Biochemist: The target is an Hpt domain-containing protein from Arthrobacter agilis: MTRPEHGTRQPTLVDLGVLETLESHLDDARAAHAFVLDYIEGFAERFLRLNVALGDRDLPAAHDAALSLRSSSSMAGAPRLAAHAARLEDAITHGDLQASRQALALIGPCGLETVSELRSLYLNRVLQGSV

The starting minibinder is: DEDEEDEEIEKYRKEIEAEMKLLERMAEEIEEKNDGKSNEDLKQLRFLLDDAQYEFDRYPDDEEVLERILARFKVAIVFIR

Structure prediction before any mutation:
């Protein structure tokens, strides 16, 4: 398993504390389970939407897609992916296409790792425990 | 059969409409604060509503899609509040 890219200040890949706090504020914790399942099953489409928007040079659409990814990642307890999405969002705002492509290149692999870890560390436990 | 399906869809539609009204009221409250942090929250809320509307328009009879929209709304309310 590869170590974090910088070794300092890099956010954790998955923060289960975020999800525990979310569950404590919901009337039914199953809403958090459903949200995370939807998040991980929807990642490929979100990533495709982001790639298409940048490829078309549709900067407003690319910004919206990056914002959506940052927000949903924060809510799902994926702070590292949220940080990459925030960098992409900033690069788009400044019109920096090279920085945008660099940030996008990190989002794909990070997203796949995030999906895998949320499935193994969160969903497998809560869905089995609910049964 | 069609009557039972229509009742489930109508139930989810009413729930989605109620949550959208709550989120719209929250957006109005955010606009009243009129600062930079409030603008960021407003952008996130507007994208949530737009994404949900788009999916709802494409899959208005899909019970699982409607349940996912509701889960997104319930989670977002916790984070924005």
């Amino acid at each position: 398993m590869t170590r974090p890219e910088h070794g300092t200040r890099q956010p954790t890949l998955v923060d289960l504390g975020v999800l525990e706090t979310l569950e404590s504020h919901l009337d039914d914790a199953r809403a958090a389970h459903a949200f995370v399942l939807d998040y991980i099953e929807g990642f490929a489409e979100r990533f495709l939407r982001l790639n298409v928007a940048l490829g078309d040079r549709d900067l407003p659409a690319a910004h919206d897609a990056a914002l959506s990814l940052r927000s949903s990642s924060s809510m799902a307890g994926a702070p590292r992916l949220a940080a990459h999405a925030a960098r992409l969002e900033d690069a788009i705002t400044h019109g920096d296409l090279q920085a945008s492509r660099q940030a996008l290149a990190l989002i794909g692999p990070c997203g796949l790792e995030t999906v895998s870890e949320l499935r193994s560390l969160y969903l497998n436990r809560v869905l089995q425990g609910s049964v | 059969d069609e009557d039972e399906e229509d009742e489930e869809i109508e139930k989810y539609r009413k729930e989605i409409e109620a949550e959208m009204k709550l989120l719209e009221r929250m957006a109005e409250e955010i606009e009243e604060k009129n600062d930079g942090k409030s603008n960021e929250d407003l952008k996130q809320l507007r994208f949530l509503l737009d994404d949900a509307q788009y999916e709802f328009d494409r899959y208005p009879d899909d019970e699982e899609v409607l349940e996912r929209i509701l889960a997104r709304f319930k989670v977002a309310i916790v984070f924005i509040r």

Structural biologist: The structures and binding outcomes here are all computed estimates, and none has been measured.

Biochemist: The first trial is F47L, in binder helix 2, where F47 rests against the target's D64 and L67. What happens?

Structural biologist: The variant is predicted to bind more tightly and becomes the parent sequence. L47 touches only target D64, while binder K43 gains a salt bridge to that residue and contact with target L67. The smaller leucine may make room for the lysine.

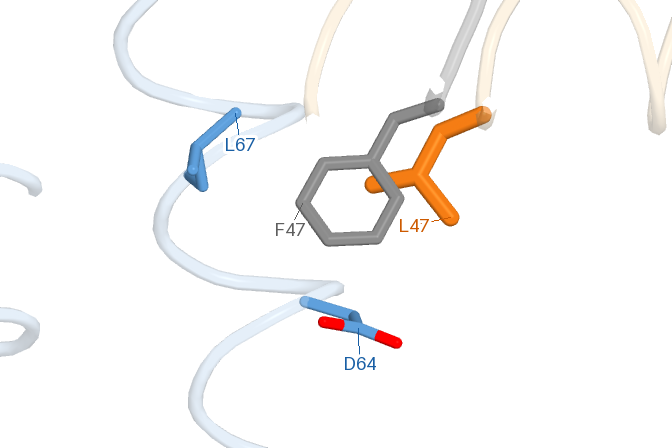
F47L beside target D64 and L67, with the old side chain gray, the new one orange and target residues blue. In every panel, a dashed line is a polar contact in that particular model; the discussion ignores those that don't recur across predictions.

Biochemist: Next come K43R and V75A. K43 contacts the target's H63, D64 and L67; V75, in helix 3, meets target L22, F35 and M75.

Structural biologist: This pair is predicted to bind far more weakly and is dropped. R43 loses lysine's hydrogen bond to target H63, and A75 no longer reaches target M75. Either loss, or their combination, could matter.

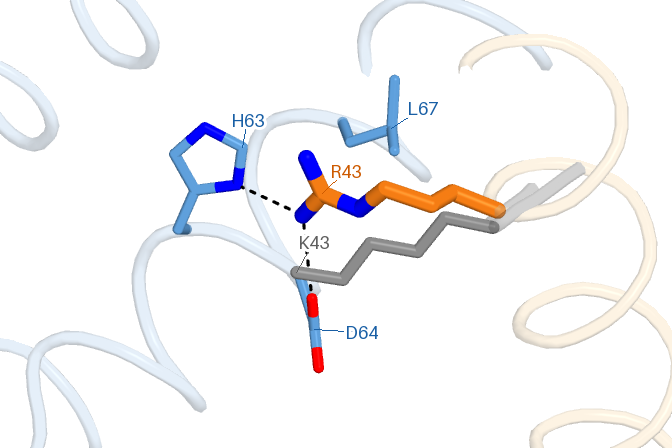
K43R with target H63, D64 and L67.

Biochemist: What about D1S with L47F? D1 sits in a loop without lasting target contact, and L47 touches target D64.

Structural biologist: Together they are predicted to be damaging, so neither stays. S1 remains uninvolved, while F47 meets target D64, L67 and S68. Given the first trial, phenylalanine probably fits less well despite touching more.

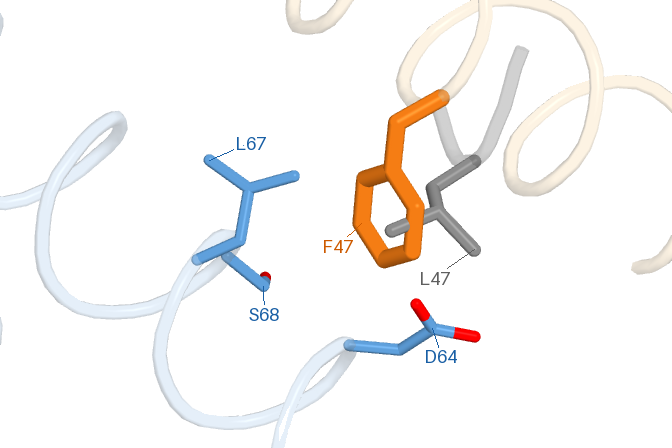
L47F with target D64, L67 and S68.

Biochemist: And K43Y with V75A? That replaces the lysine bridging to target D64 and the valine against target L22, F35 and M75.

Structural biologist: The variant is predicted to bind much more weakly and is set aside. It has no reliable modelled placement, so contacts cannot explain the result.

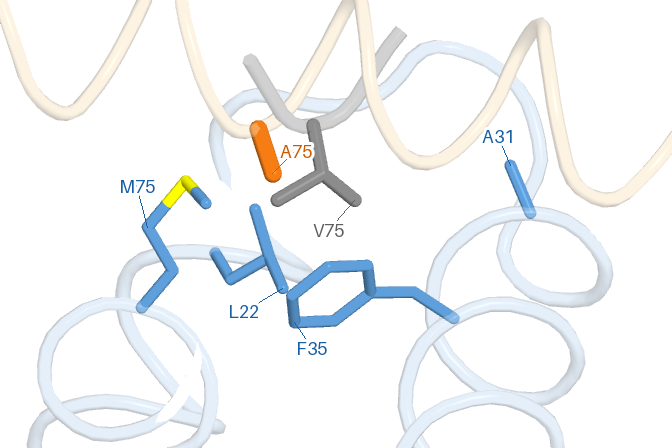
V75A with target L22, A31, F35 and M75.

Biochemist: How does L47A fare, shortening the leucine against target D64?

Structural biologist: It is predicted to be severely damaging, and leucine stays. A47 makes no consistent contact, binder K43 loses target L67, and binder V75 loses target M75. This position seems to need a medium-sized side chain.

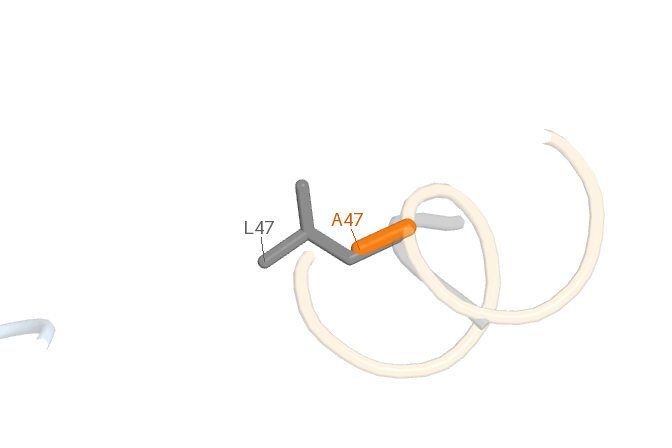
L47A, with the old binder laid onto the new pose and no target residue near enough to draw.

Biochemist: Now A71Y and F79Q, both in helix 3. A71 lies against target A34 and F35, and F79 against target M75.

Structural biologist: The double mutant is predicted to bind far more weakly and is discarded. Its placement is uncertain. Tyrosine might crowd a tight spot, or glutamine might suit a nonpolar patch poorly.

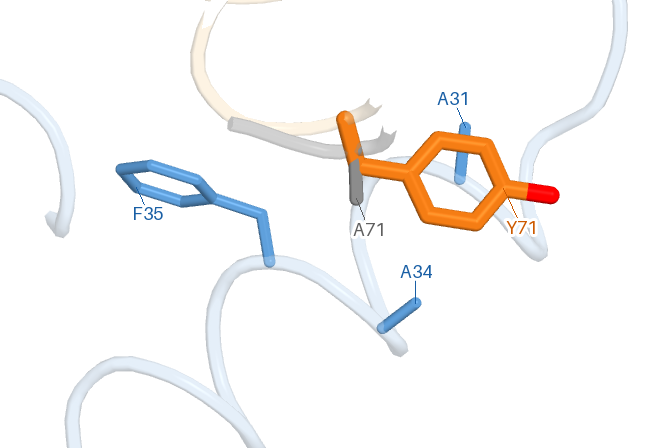
A71Y with target A31, A34 and F35.

Biochemist: What if K43R accompanies Q44F? K43 contacts target H63, D64 and L67, while Q44 leans on target L67 and S71.

Structural biologist: That combination is predicted to be advantageous, and both mutations enter the parent sequence. R43 keeps the bridge to target D64 and the contact with L67. F44 lies across target S68, S71 and M75. Covering the methionine plausibly helps, though neither mutation is tested alone.

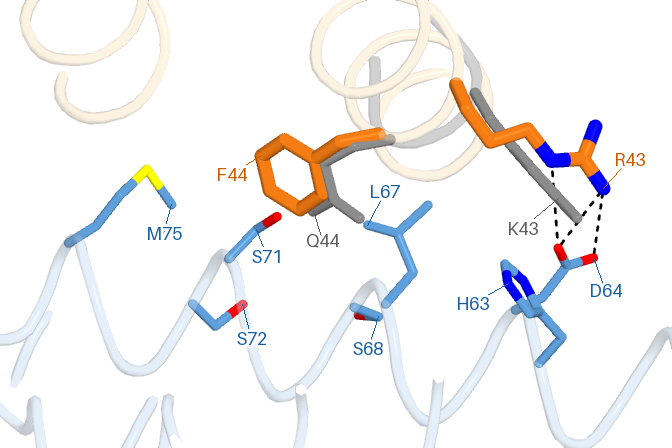
Q44F and K43R with target H63, D64, L67, S68, S71, S72 and M75.

Biochemist: Then F44V with R68K. F44 covers target S68, S71 and M75; R68, in helix 3, forms salt bridges with target D38 and E41.

Structural biologist: These are predicted to be tolerated, with no clear gain, so the parent sequence stands. V44 touches target L67 and S71, and K68 bridges only to target E41. Apparently neither the ring nor the second bridge is essential.

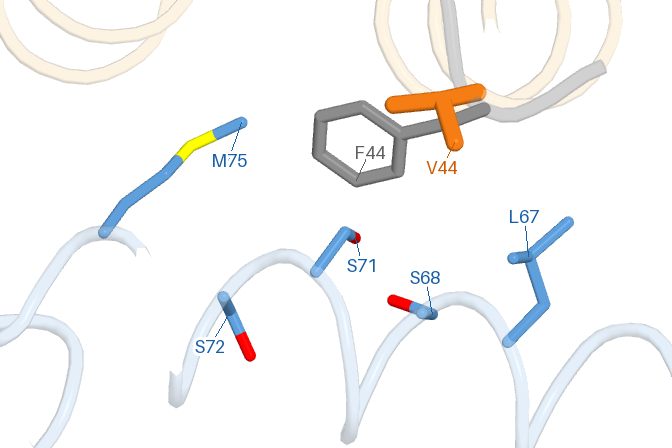
F44V with target L67, S68, S71, S72 and M75.

Biochemist: What do D51M and F79E do? D51, in helix 2, has no regular target partner, while F79 touches target S74 and M75.

Structural biologist: They are predicted to be highly damaging and are left behind. No dependable binding geometry emerges. A charge beside target M75 could be costly, but D51M may also contribute.

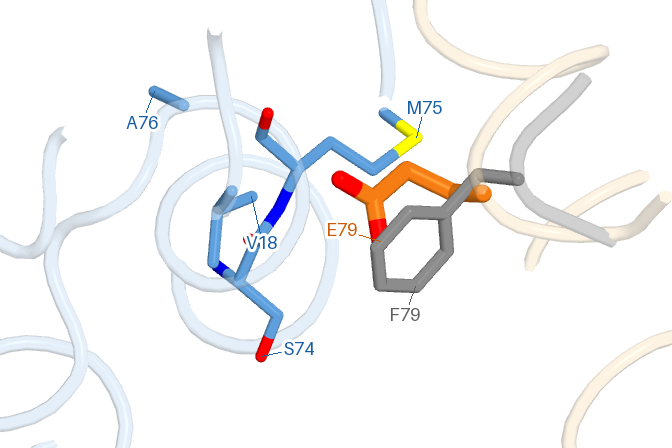
F79E, laid onto the earlier design's pose, with target V18, S74, M75 and A76.

Biochemist: How about A76P? This alanine in binder helix 3 only grazes target M75.

Structural biologist: The mutant is predicted to bind far more weakly, so alanine remains. P76 contacts target M75 more fully, but binder R68 loses its bridge to target E41, and binder A71 loses target F35. Proline lacks a backbone amide hydrogen and probably distorts the helix.

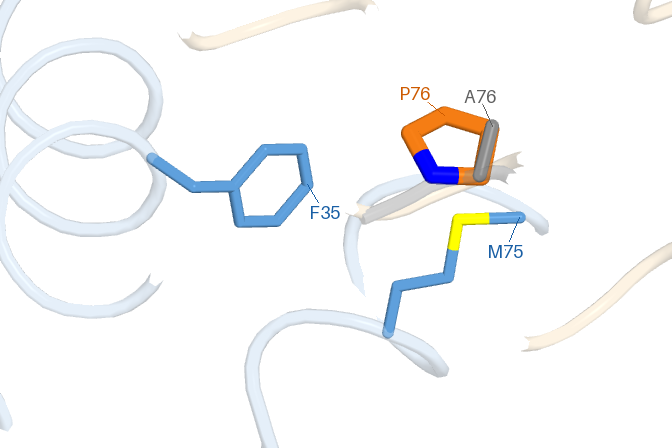
A76P with target F35 and M75.

Biochemist: Next is R43Y with A76G. R43 bridges to target D64 and touches L67; A76 brushes target M75.

Structural biologist: This variant is predicted to bind much more weakly and goes no further. Y43 offers target D64 a hydrogen bond instead of a salt bridge, and binder F44, L47 and R68 all lose contacts. The missing charge, glycine loosening the helix, or both could be responsible.

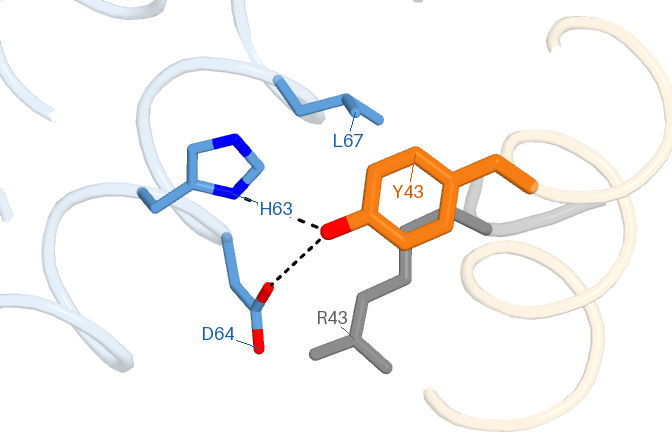
R43Y with target H63, D64 and L67.

Biochemist: And E55R? E55 sits in helix 2 with no persistent target contact.

Structural biologist: With arginine there, the design is predicted to bind more tightly and becomes the parent sequence. R55 forms a salt bridge with target D38, while binder R72 gives up its own, and binder R68 gains contact with target L37. Positive charge likely suits this acidic neighborhood.

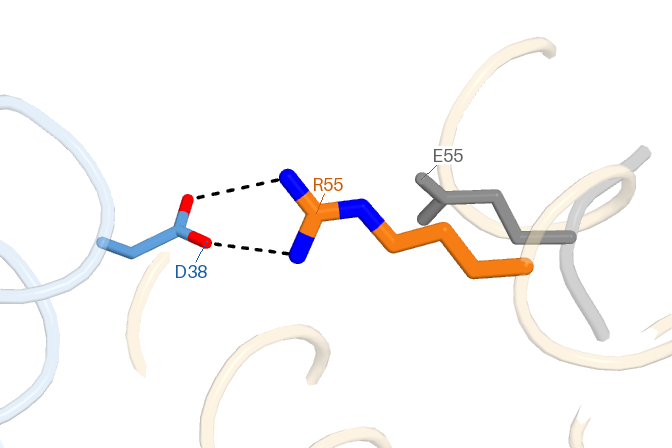
E55R with target D38.

Biochemist: What about I30L with F79V? I30, in helix 1, has no stable target contact; F79 meets target L22 and M75.

Structural biologist: The pair is predicted to be advantageous, and both are carried forward. L30 still makes no lasting contact, and V79 keeps only target M75. The contacts do not explain the gain, and neither mutation can be credited separately.

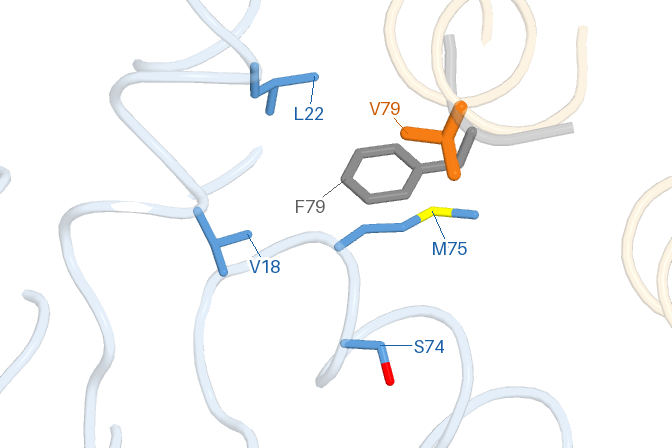
F79V with target V18, L22, S74 and M75.

Biochemist: Now R72E. R72, in helix 3, lies against target F35 and near the positively charged target R46.

Structural biologist: The reversal is predicted to be severely damaging, so arginine stays. E72 hardly reaches target F35, binder A71 loses that residue, and binder R55 loses its bridge to target D38. Lost packing and an acid near D38 may outweigh any relief from repulsion.

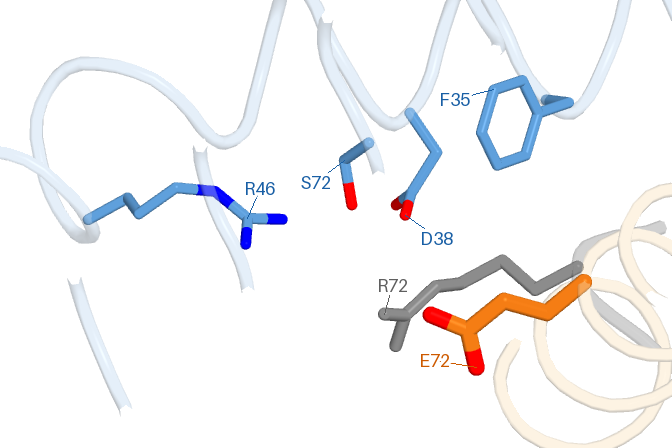
R72E with target F35, D38, R46 and S72.

Biochemist: What does R68K do alone? R68 touches target L37 and D38 and bridges to D38 and E41.

Structural biologist: It is predicted to bind about as tightly, leaving the parent sequence unchanged. K68 retains the packing and the bridge to target E41. Either long, positive side chain seems adequate.

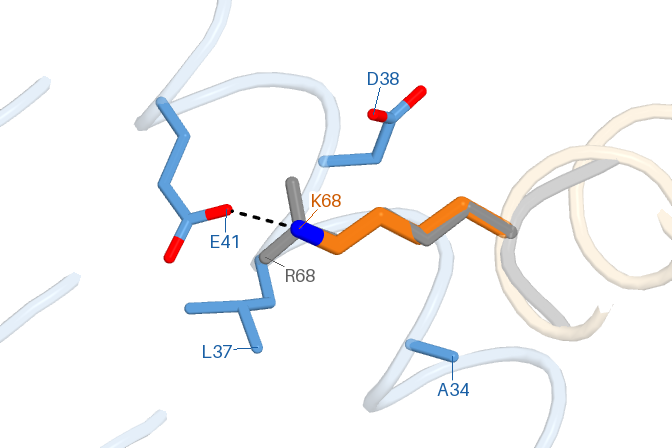
R68K with target A34, L37, D38 and E41.

Biochemist: And V75A by itself, trimming the valine against target L22, F35 and M75?

Structural biologist: It is predicted to be tolerated, without improvement, so valine remains. A75 keeps target L22 and F35, while binder V78 gains contact with L22, perhaps compensating. The earlier losses involving V75A may therefore depend on its partner mutations or that earlier parent sequence.

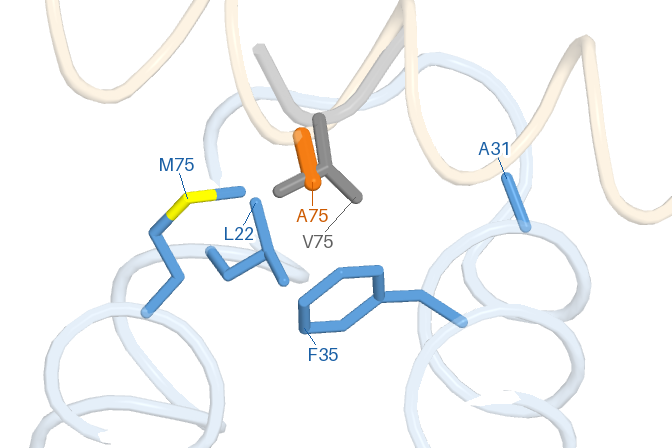
V75A with target L22, A31, F35 and M75.

Biochemist: Which design is best overall?

Structural biologist: The one carrying I30L, K43R, Q44F, F47L, E55R and F79V has a confidently modelled interface and is predicted to bind far more tightly than the start: DEDEEDEEIEKYRKEIEAEMKLLERMAEELEEKNDGKSNEDLRFLRLLLDDAQYRFDRYPDDEEVLERILARFKVAIVVIR

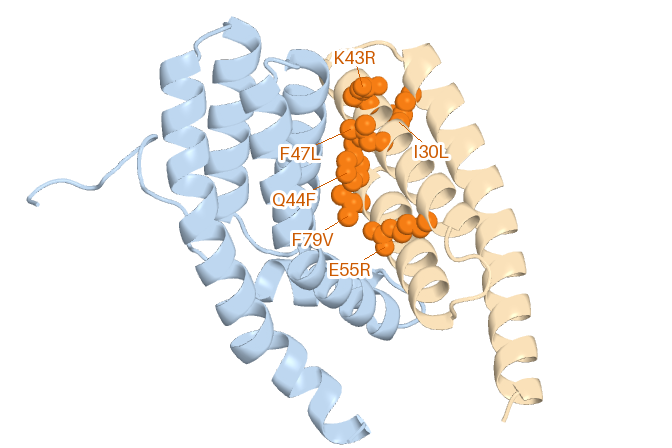
The final complex, with the target pale blue, the binder pale orange and side chains differing from the start as orange spheres.

Biochemist: So what does this target want from a binder?

Structural biologist: The predictions favor positive side chains facing its acidic residues: binder R43 at target D64, R55 at target D38, and arginine or lysine at binder 68 by target E41. Binder E40 pairs with target R70 in the model, though no trial tests it.

They also favor nonpolar packing: leucine at binder 47, phenylalanine or valine at 44, and compact residues at 71, 75 and 79 along the target surface formed by L22, A34, F35 and M75. Binder R72 adds contact with target F35.

They disfavor alanine or phenylalanine at binder 47, glutamate at 72 and proline at 76. Tyrosine at 43 or 71, glycine at 76, methionine at 51 and polar residues at 79 also warrant caution, although each appears only alongside another mutation.